User: An arginine stands just past a glycine-rich loop on this target, a helix-hairpin-helix DNA-binding motif class 1 domain-containing protein from Gammaproteobacteria.

Target sequence: MGLCENSQQRDKVRRTSTLEGIAGVGAKRRQMLLNHFGGLQGVKSASIDELMKLNGISKSLAETIHEALNF

Starting 92-residue minibinder: SEAMQERVAGIVTRRVRAVKAAAKQGVADVQQGKAKAEDVIRESRRKIRRLKRRARRLQRRYRGDRKLVRFLSQTIQHLDAYLEDVKRVARQ

Predicted structure:
């Protein structure tokens, strides 16, 4: 089940959002998020409330992460 | 700094969320016959243009922070795409 099996992407998918591109999310926060949610898809699926349960993730930062991952 | 990035990105994100919330309500009003599609689109466009101008001002003020500048550019691009979605949904 590799990424190649999902190569049929819709024409409107132009950009890939990552935690590395989110202002305010450095390496330590990125690692914590990925570990807790089991990868980028887990973080993308997380609600703002779920993001806020992690130590050091304010409401403002959780909103930023949530919004940016849906770009 | 990471703290500054978080603060600036947070301010911009709050406004993005507010613009989107207002547009979603406007589209719902159009679907209920309470508003005209072109009025909702015009209002959304005005708010998006204002937010983009604010984002560009922040890019100039914080031009030394490449990550923040890039994040603000991505935000501007997203707002442009979002307005096209609003037009499409409001007019259907």
């Amino acid at each position: 089940m590799g990424l190649c099996e999902n190569s049929q992407q819709r024409d409107k998918v132009r950009r890939t959002s990552t935690l590395e591109g989110i202002a305010g999310v450095g390496a330590k926060r990125r690692q914590m998020l990925l570990n807790h949610f089991g990868g980028l898809q887990g973080v993308k699926s997380a609600s703002i409330d779920e993001l806020m349960k992690l130590n050091g993730i304010s409401k403002s930062l959780a909103e930023t992460i949530h919004e940016a991952l849906n770009f | 700094s990471e703290a500054m990035q978080e603060r600036v990105a947070g301010i911009v994100t709050r406004r993005v969320r507010a613009v989107k919330a207002a547009a979603k309500q406007g589209v719902a009003d159009v679907q209920q016959g309470k508003a005209k599609a072109e009025d909702v689109i015009r209002e959304s466009r005005r708010k998006i243009r204002r937010l983009k101008r604010r984002a560009r001002r922040l890019q100039r003020r914080y031009r030394g922070d490449r990550k923040l500048v890039r994040f603000l550019s991505q935000t501007i691009q997203h707002l442009d795409a979002y307005l096209e979605d609003v037009k499409r949904v409001a007019r259907q």

How do they meet?

Model: Every structure and binding outcome here is computed, not measured. The binder's first helix runs from that arginine, target Arg29, along the target helix bearing Glu63, Thr64 and Glu67. Its third helix meets the target's Ile22 to Val25 loop and terminal Phe71.

User: Binder Glu2 pairs with target Arg29 and hydrogen-bonds to the Gly26 backbone, while Ala9 grazes target Ala23 and Thr64. Do Glu2Asp and Ala9Arg, both in the first helix, hurt binding?

Model: Yes, predicted binding falls sharply, and no reliable pose emerges. Aspartate may fall short of target Arg29, or arginine may crowd the interface.

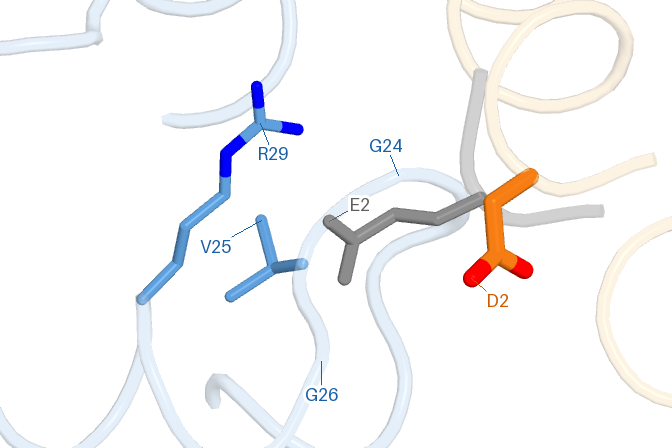
Glu2Asp overlaid on the earlier pose, old side chain gray and new orange, with target Gly24, Val25, Gly26 and Arg29 blue. Dashes in these pictures mark polar contacts in a single prediction; the text goes by what most predictions agree on, which may be fewer bonds.

User: In the third helix, Lys67 hydrogen-bonds to the target backbone at Ile22 and Val25, Gln74 skims target Gly21 and Phe71, and His78 rests on that phenylalanine. Are Lys67Arg, Gln74Asn and His78Leu harmful or helpful?

Model: Very harmful, as modelled. Arg67 still bonds to the target backbone but lies near target Arg30, and the binder shifts, losing packing against target Glu63, Glu67 and Ala68. Charge repulsion may contribute.

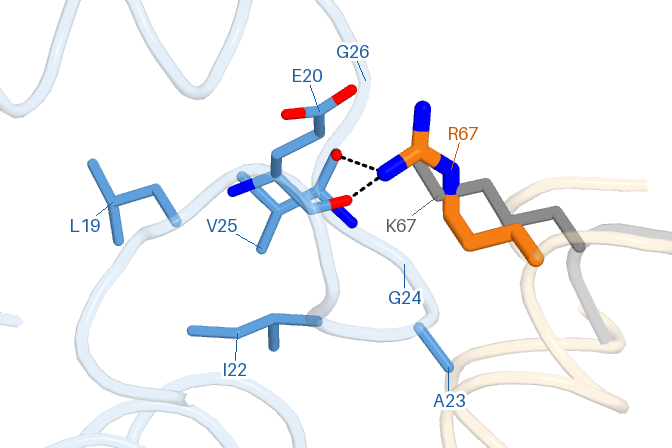
Lys67Arg with target Glu20, Ile22, Ala23 and Val25.

User: The binder's own Phe71 lies against target Ile22, Ala23, Thor64 and Ala68. Would a candidate with Phe71Tyr, Lys67Gln and His78Lys bind less well than the start?

Model: No, it is predicted to bind better and becomes the working design. Gln67 keeps the loop bonds, Tyr71 covers target Ala23 and Thor64, and Lys78 adds a hydrogen bond to the backbone of target Ala68. That bond may help, though no substitution is isolated.

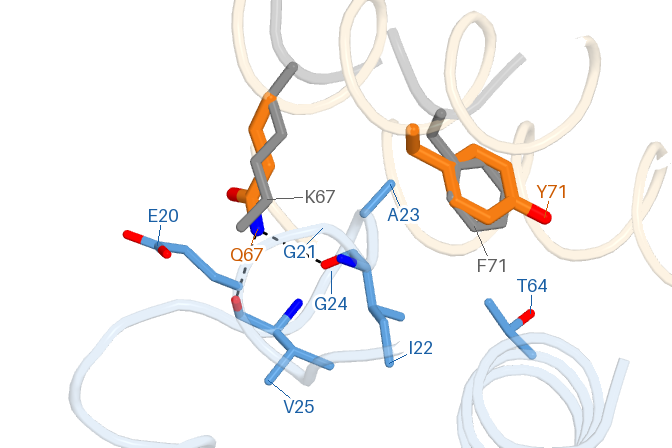
Lys67Gln and Phe71Tyr with target Ile22, Ala23, Val25 and Thor64.

User: First-helix Glu6 pairs with target Arg29 and leans on Leu61, while binder Gln67 holds the loop. Do Glu6Asp and Gln67Met count as a gain in binding?

Model: No, they bring a large predicted loss, with no dependable pose. Methionine cannot donate glutamine's side-chain hydrogen bonds, and the shorter acid may pair poorly.

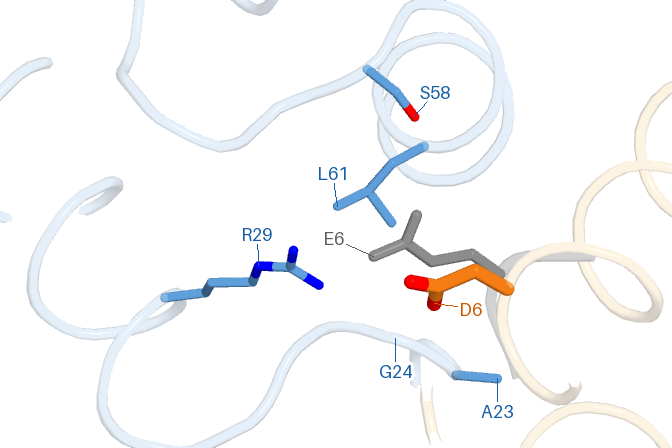
Glu6Asp overlaid on the earlier pose, with target Arg29, Ser58 and Leu61.

User: Second-helix Ser44 has no lasting target contact, while Gln67 and Tyr71 both touch target Ala23. Do Ser44Thr, Gln67Lys and Tyr71Phe improve binding?

Model: Yes, predicted binding improves, and all are carried forward. Lys67 bonds to the loop, binder Phe71 regains target Ile22, and Glu6 recovers a hydrogen bond to target Ser58. Phenylalanine may suit this largely nonpolar patch better. Only Thr44 and Lys78 now differ from the start, so together they account for the net gain.

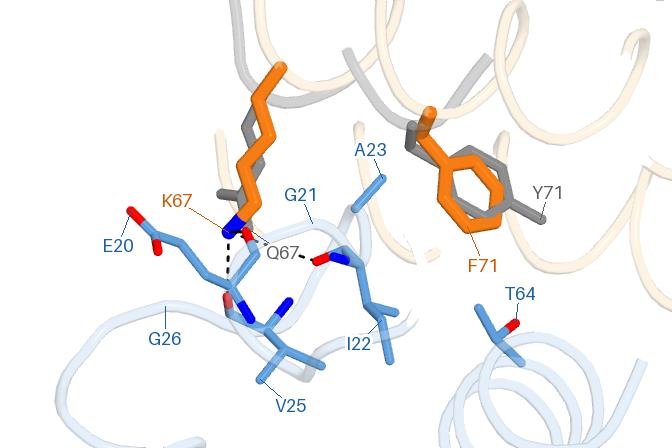
Gln67Lys and Tyr71Phe with target Ile22, Ala23, Val25 and Thor64.

User: Glu2 and Glu6 share target Arg29, and binder Phe71 covers that patch. With Glu2Arg, Glu6Trp and Phe71Asn, would the binder hold more firmly?

Model: No, far less firmly in the prediction, which finds no trustworthy pose. Removing the arginine's acidic partners along with the ring on the patch is a likely cause.

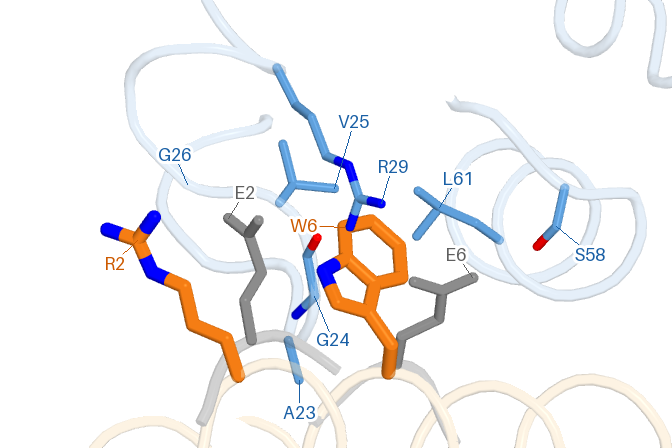
Glu2Arg and Glu6Trp overlaid on the earlier pose, with target Gly26, Arg29, Ser58 and Leu61.

User: Second-helix Arg54 makes no stable target contact, and Lys78 engages target Ala68 and Phe71. Do Arg54Tyr and Lys78Arg hurt binding?

Model: No, they are predicted to help, and both join the working design. Arg78 keeps lysine's partners and Tyr54 stays off the interface, so the contacts do not explain the gain.

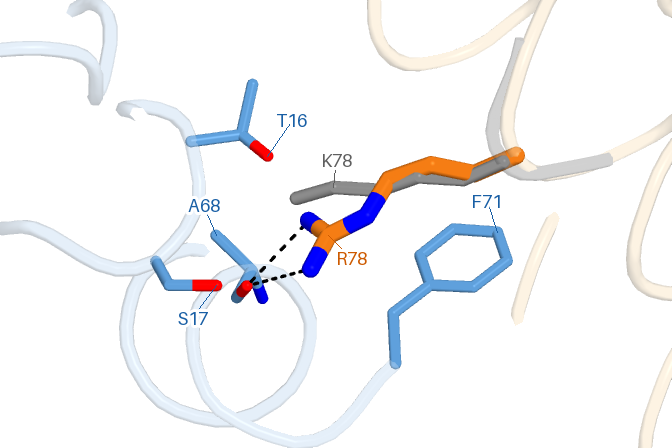
Lys78Arg with target Thr16, Ser17, Ala68 and Phe71.

User: First-helix Thr13 nestles against target Glu63 and Glu67 and hydrogen-bonds to Thr64. Binder Lys67 now bonds to target Glu20, Ile22 and Val25, and third-helix Gln77 has no regular partner. Are Thr13Gln, Lys67Asn and Gln77Leu harmful or helpful?

Model: Strongly harmful, by prediction. Gln13 bonds to target Glu63 instead, Asn67 lets go of the loop, and Leu77 only brushes target Arg14. Asparagine may be too short for a backbone that lysine and glutamine both reach.

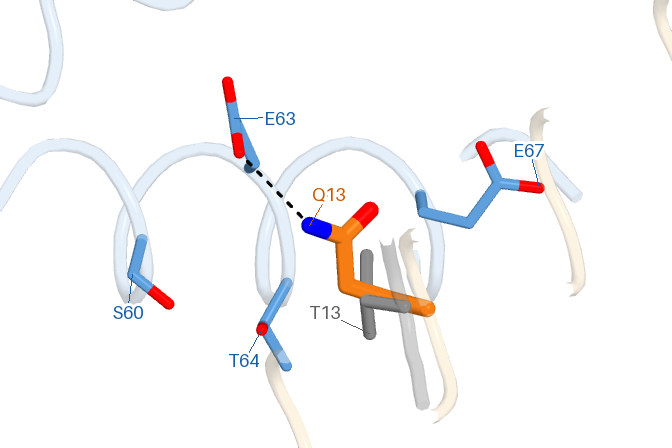
Thr13Gln with target Ser60, Glu63, Thor64 and Glu67.

User: First-helix Lys20 pairs with target Glu67 and bonds to the target's Phe71 backbone. Ala9 sits by target Ala23, and Lys67 holds the loop. Would a candidate with Ala9Tyr, Lys20Met and Lys67His bind less well?

Model: Yes, much less well as computed, with no credible pose. Added bulk, a lost charge pair and a shorter reach could each contribute.

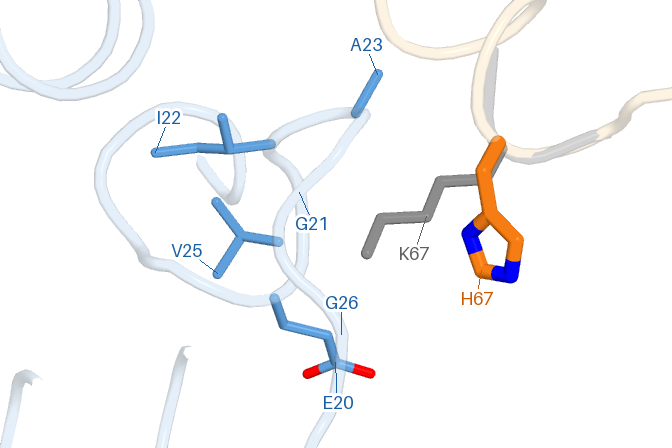
Lys67His overlaid on the earlier pose, with target Glu20, Ile22 and Val25.

User: First-helix Gln5 rests on target Ala23 and bonds to the Gly24 backbone, Glu2 pairs with target Arg29, and Ala9 makes only light contact. Are Glu2Ser, Gln5Tyr and Ala9Met a gain?

Model: No, modelled binding drops steeply. Ser2 disengages, Tyr5 only skims target Ala23, and Met9 meets target Ser60 and Leu61. The binder shifts and Glu6 also loses target Arg29, suggesting that these neighbours position the helix together.

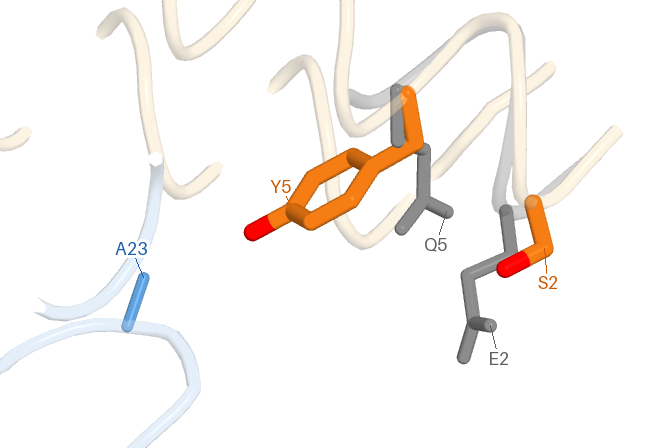
Glu2Ser and Gln5Tyr near target Ala23, with the old binder overlaid on the new pose.

User: Gln5 holds target Gly24, Glu6 pairs with target Arg29, and first-helix Arg17 lies against target Glu63 and Glu67. Do Gln5Val, Glu6Asp and Arg17Pro improve binding?

Model: No, predicted binding is far worse and the pose uncertain. Proline probably disrupts the helix, while the shorter side chains may miss their partners.

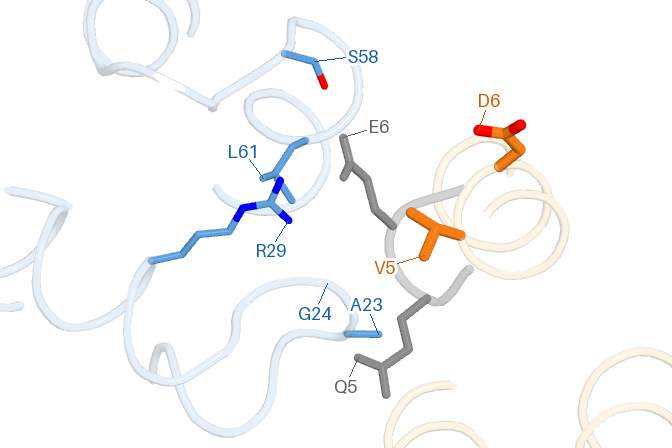
Glu6Asp and Gln5Val overlaid on the earlier pose, with target Ala23, Gly24, Arg29 and Ser58.

User: Tyr54 is off the interface, and Arg78 engages target Ala68 and Phe71. With Tyr54Phe and Arg78Lys, would the binder hold more firmly?

Model: No, it is expected to hold about as firmly, so the working design stands. Lys78 makes the same contacts, and either base seems to serve. The earlier gain may therefore owe something to replacing Arg54, though no candidate tests that alone.

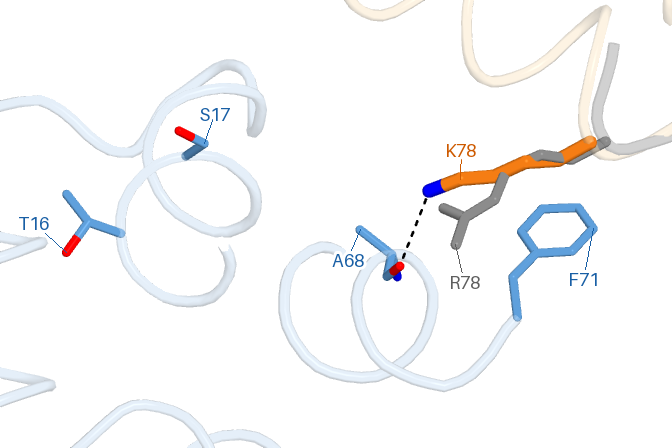
Arg78Lys with target Thr16, Ser17, Ala68 and Phe71.

User: Binder Gln5 and Phe71 both touch target Ala23, and Glu6 bridges target Arg29 and Ser58. Do Gln5Met, Glu6Lys and Phe71Leu hurt binding?

Model: Yes, severely in the prediction, which settles on no clear pose. Lysine probably repels target Arg29, and the glutamine's hydrogen bond and the aromatic ring are also given up.

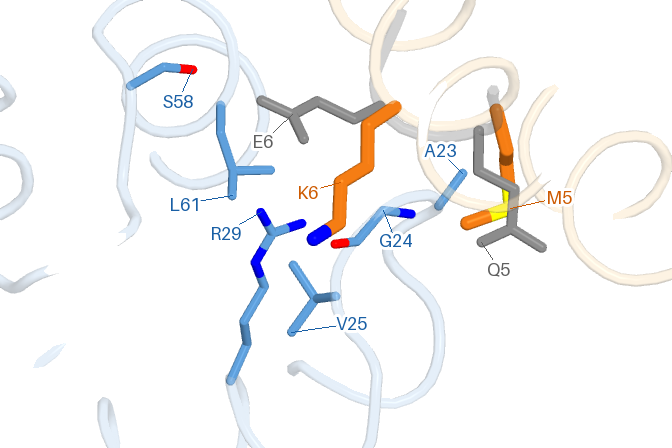
Glu6Lys and Gln5Met overlaid on the earlier pose, with target Ala23, Gly24, Arg29 and Ser58.

User: Glu6 pairs with target Arg29, Gly10, a turn along, grazes target Ser60 and Thr64, and Gln74 brushes target Gly21. Are Glu6Arg, Gly10Ser and Gln74Glu harmful or helpful?

Model: Very harmful to the modelled complex. Arg6 bonds to the backbone of target Gly24 but sits near Arg29, and binder Glu2 loses its packing and its bond to target Gly26. Ser10 and Glu74 keep the same faint contacts, so charge reversal at position 6 seems the likeliest cause.

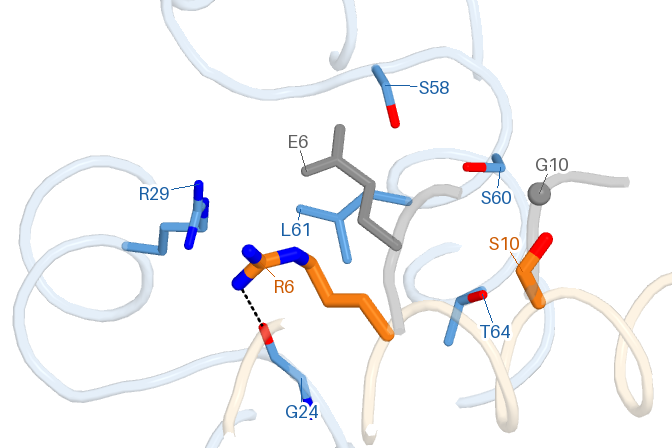
Glu6Arg and Gly10Ser with target Gly24, Arg29, Ser60, Leu61 and Thr64.

User: In the first helix, Arg14 forms a salt bridge with target Glu63, and Val16 touches target Glu67 and Phe71. Would a candidate with Arg14Gln and Val16Ile bind less well?

Model: No, about as well by prediction, and neither is kept. Gln14 hydrogen-bonds to target Glu63 and Ile16 retains valine's partners, although Arg17 slips off target Glu67. This salt bridge appears replaceable.

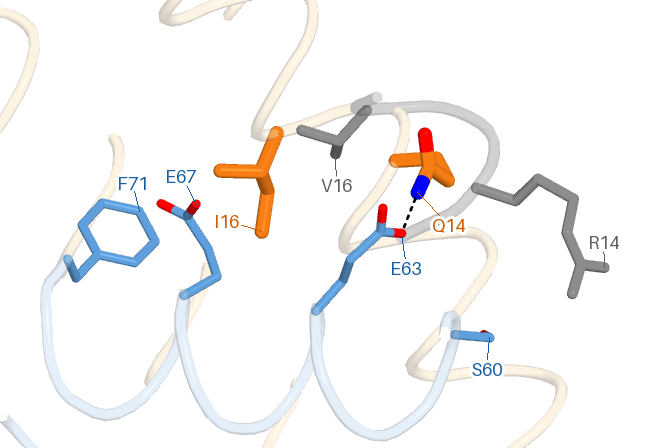
Val16Ile and Arg14Gln with target Ser60, Glu63, Glu67 and Phe71.

User: Gly10 lies close to target Ser60 and Thr64, and third-helix Leu79 rests on target Phe71. Do Gly10Leu and Leu79Tyr improve binding?

Model: No, computed binding is much worse. Leu10 presses against target Ser60 and Glu63, Thr13 loses its bond to target Thr64, and Tyr79 hardly meets target Phe71. Leu10 may wedge the facing helices apart.

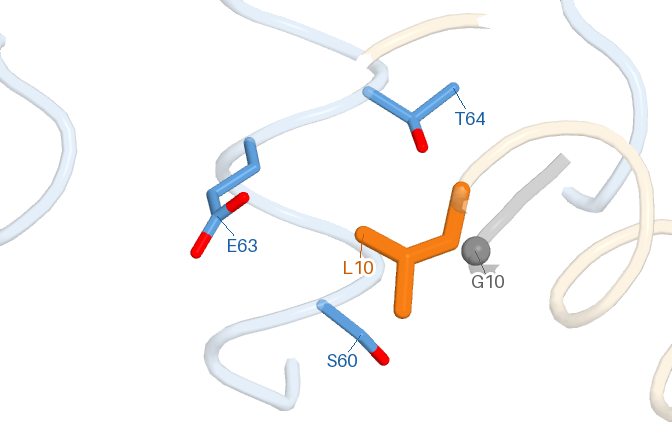
Gly10Leu with target Ser60, Glu63 and Thor64.

User: Glu6 holds target Arg29, Arg17 lies along target Glu63 and Glu67, and binder Phe71 covers target Ile22. With Glu6Val, Arg17Ile and Phe71Ile, would the binder hold more firmly?

Model: No, the predicted hold is far weaker, without a convincing pose. These branched nonpolar side chains cannot replace the salt bridge and may fit the surface poorly.

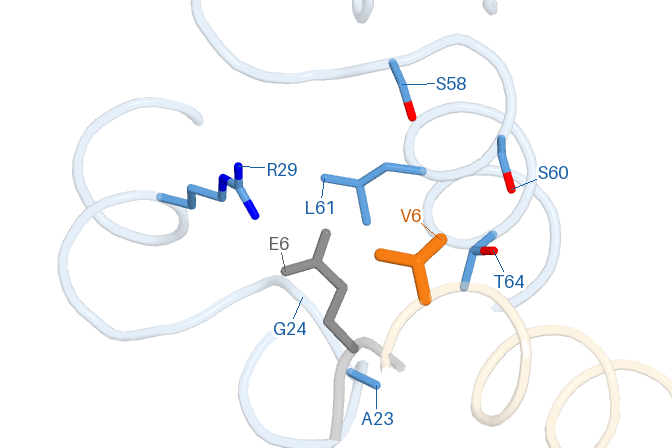
Glu6Val overlaid on the earlier pose, with target Arg29, Ser58 and Leu61.

User: Glu6 meets target Arg29, Ser58 and Leu61, and Gly10 faces target Ser60 and Thr64. Should Glu6Ile with Gly10Ala count as a gain?

Model: No, it is a large predicted loss. The binder docks differently, with Ile6 on target Ile22, Ala68 and Leu69, and Ala10 on target Ile22. Losing the glutamate probably removes an anchor for the original orientation.

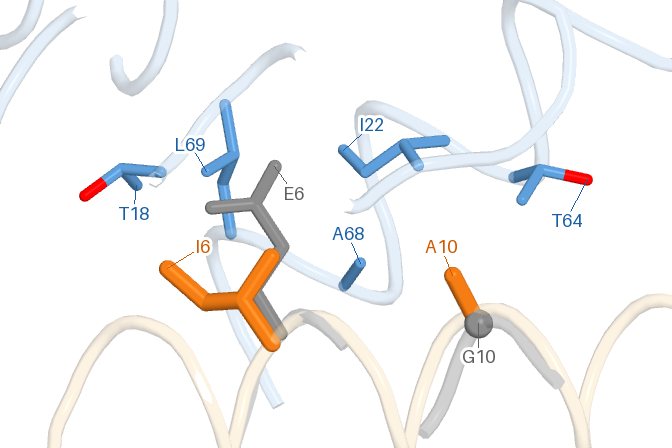
Glu6Ile and Gly10Ala near target Ile22, Ala68 and Leu69, with the old binder overlaid on the new pose.

User: Which design comes out best?

Model: The one carrying Ser44Thr, Arg54Tyr and His78Arg relative to the start. It is predicted to bind far better, with a confidently modelled interface.

Final sequence: SEAMQERVAGIVTRRVRAVKAAAKQGVADVQQGKAKAEDVIRETRRKIRRLKRYARRLQRRYRGDRKLVRFLSQTIQRLDAYLEDVKRVARQ

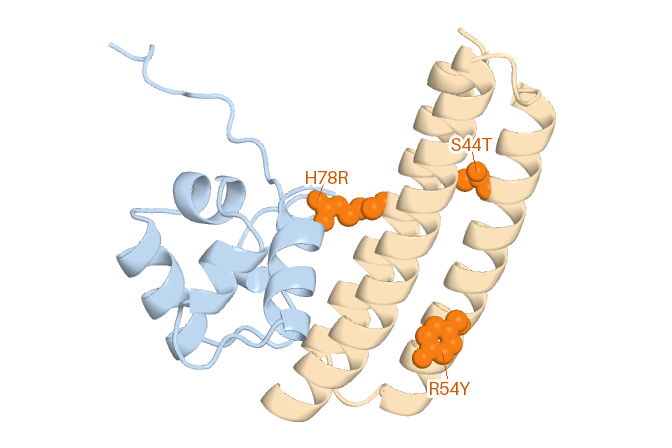
The final complex, target pale blue and binder pale orange, with side chains that differ from the start as orange spheres.

User: What does this target want from a binder?

Model: The predictions favor glutamates at binder positions 2 and 6 around target Arg29, and long hydrogen-bond donors, Gln5 and Lys67, for the loop backbone. They favor binder Phe71 over target Ile22, Ala23 and Thr64, with binder Thr13, Arg17 and Lys20 along the target's acidic helix. Lysine or arginine at 78 reaches the backbone of target Ala68, while nonpolar Val16 and Leu79 meet target Phe71. Glutamine at 14 and isoleucine at 16 appear tolerated, and any benefit from Thr44 or an aromatic residue at 54 is unexplained by contacts.

Because substitutions come in groups, individual liabilities are inferences. Still, every candidate replacing Glu6, even with aspartate, fares far worse, as does every one enlarging Ala9 or Gly10. The predictions also argue against positive charge beside target Arg29, proline in the first helix, and a side chain at binder position 67 that cannot reach and hydrogen-bond to the loop.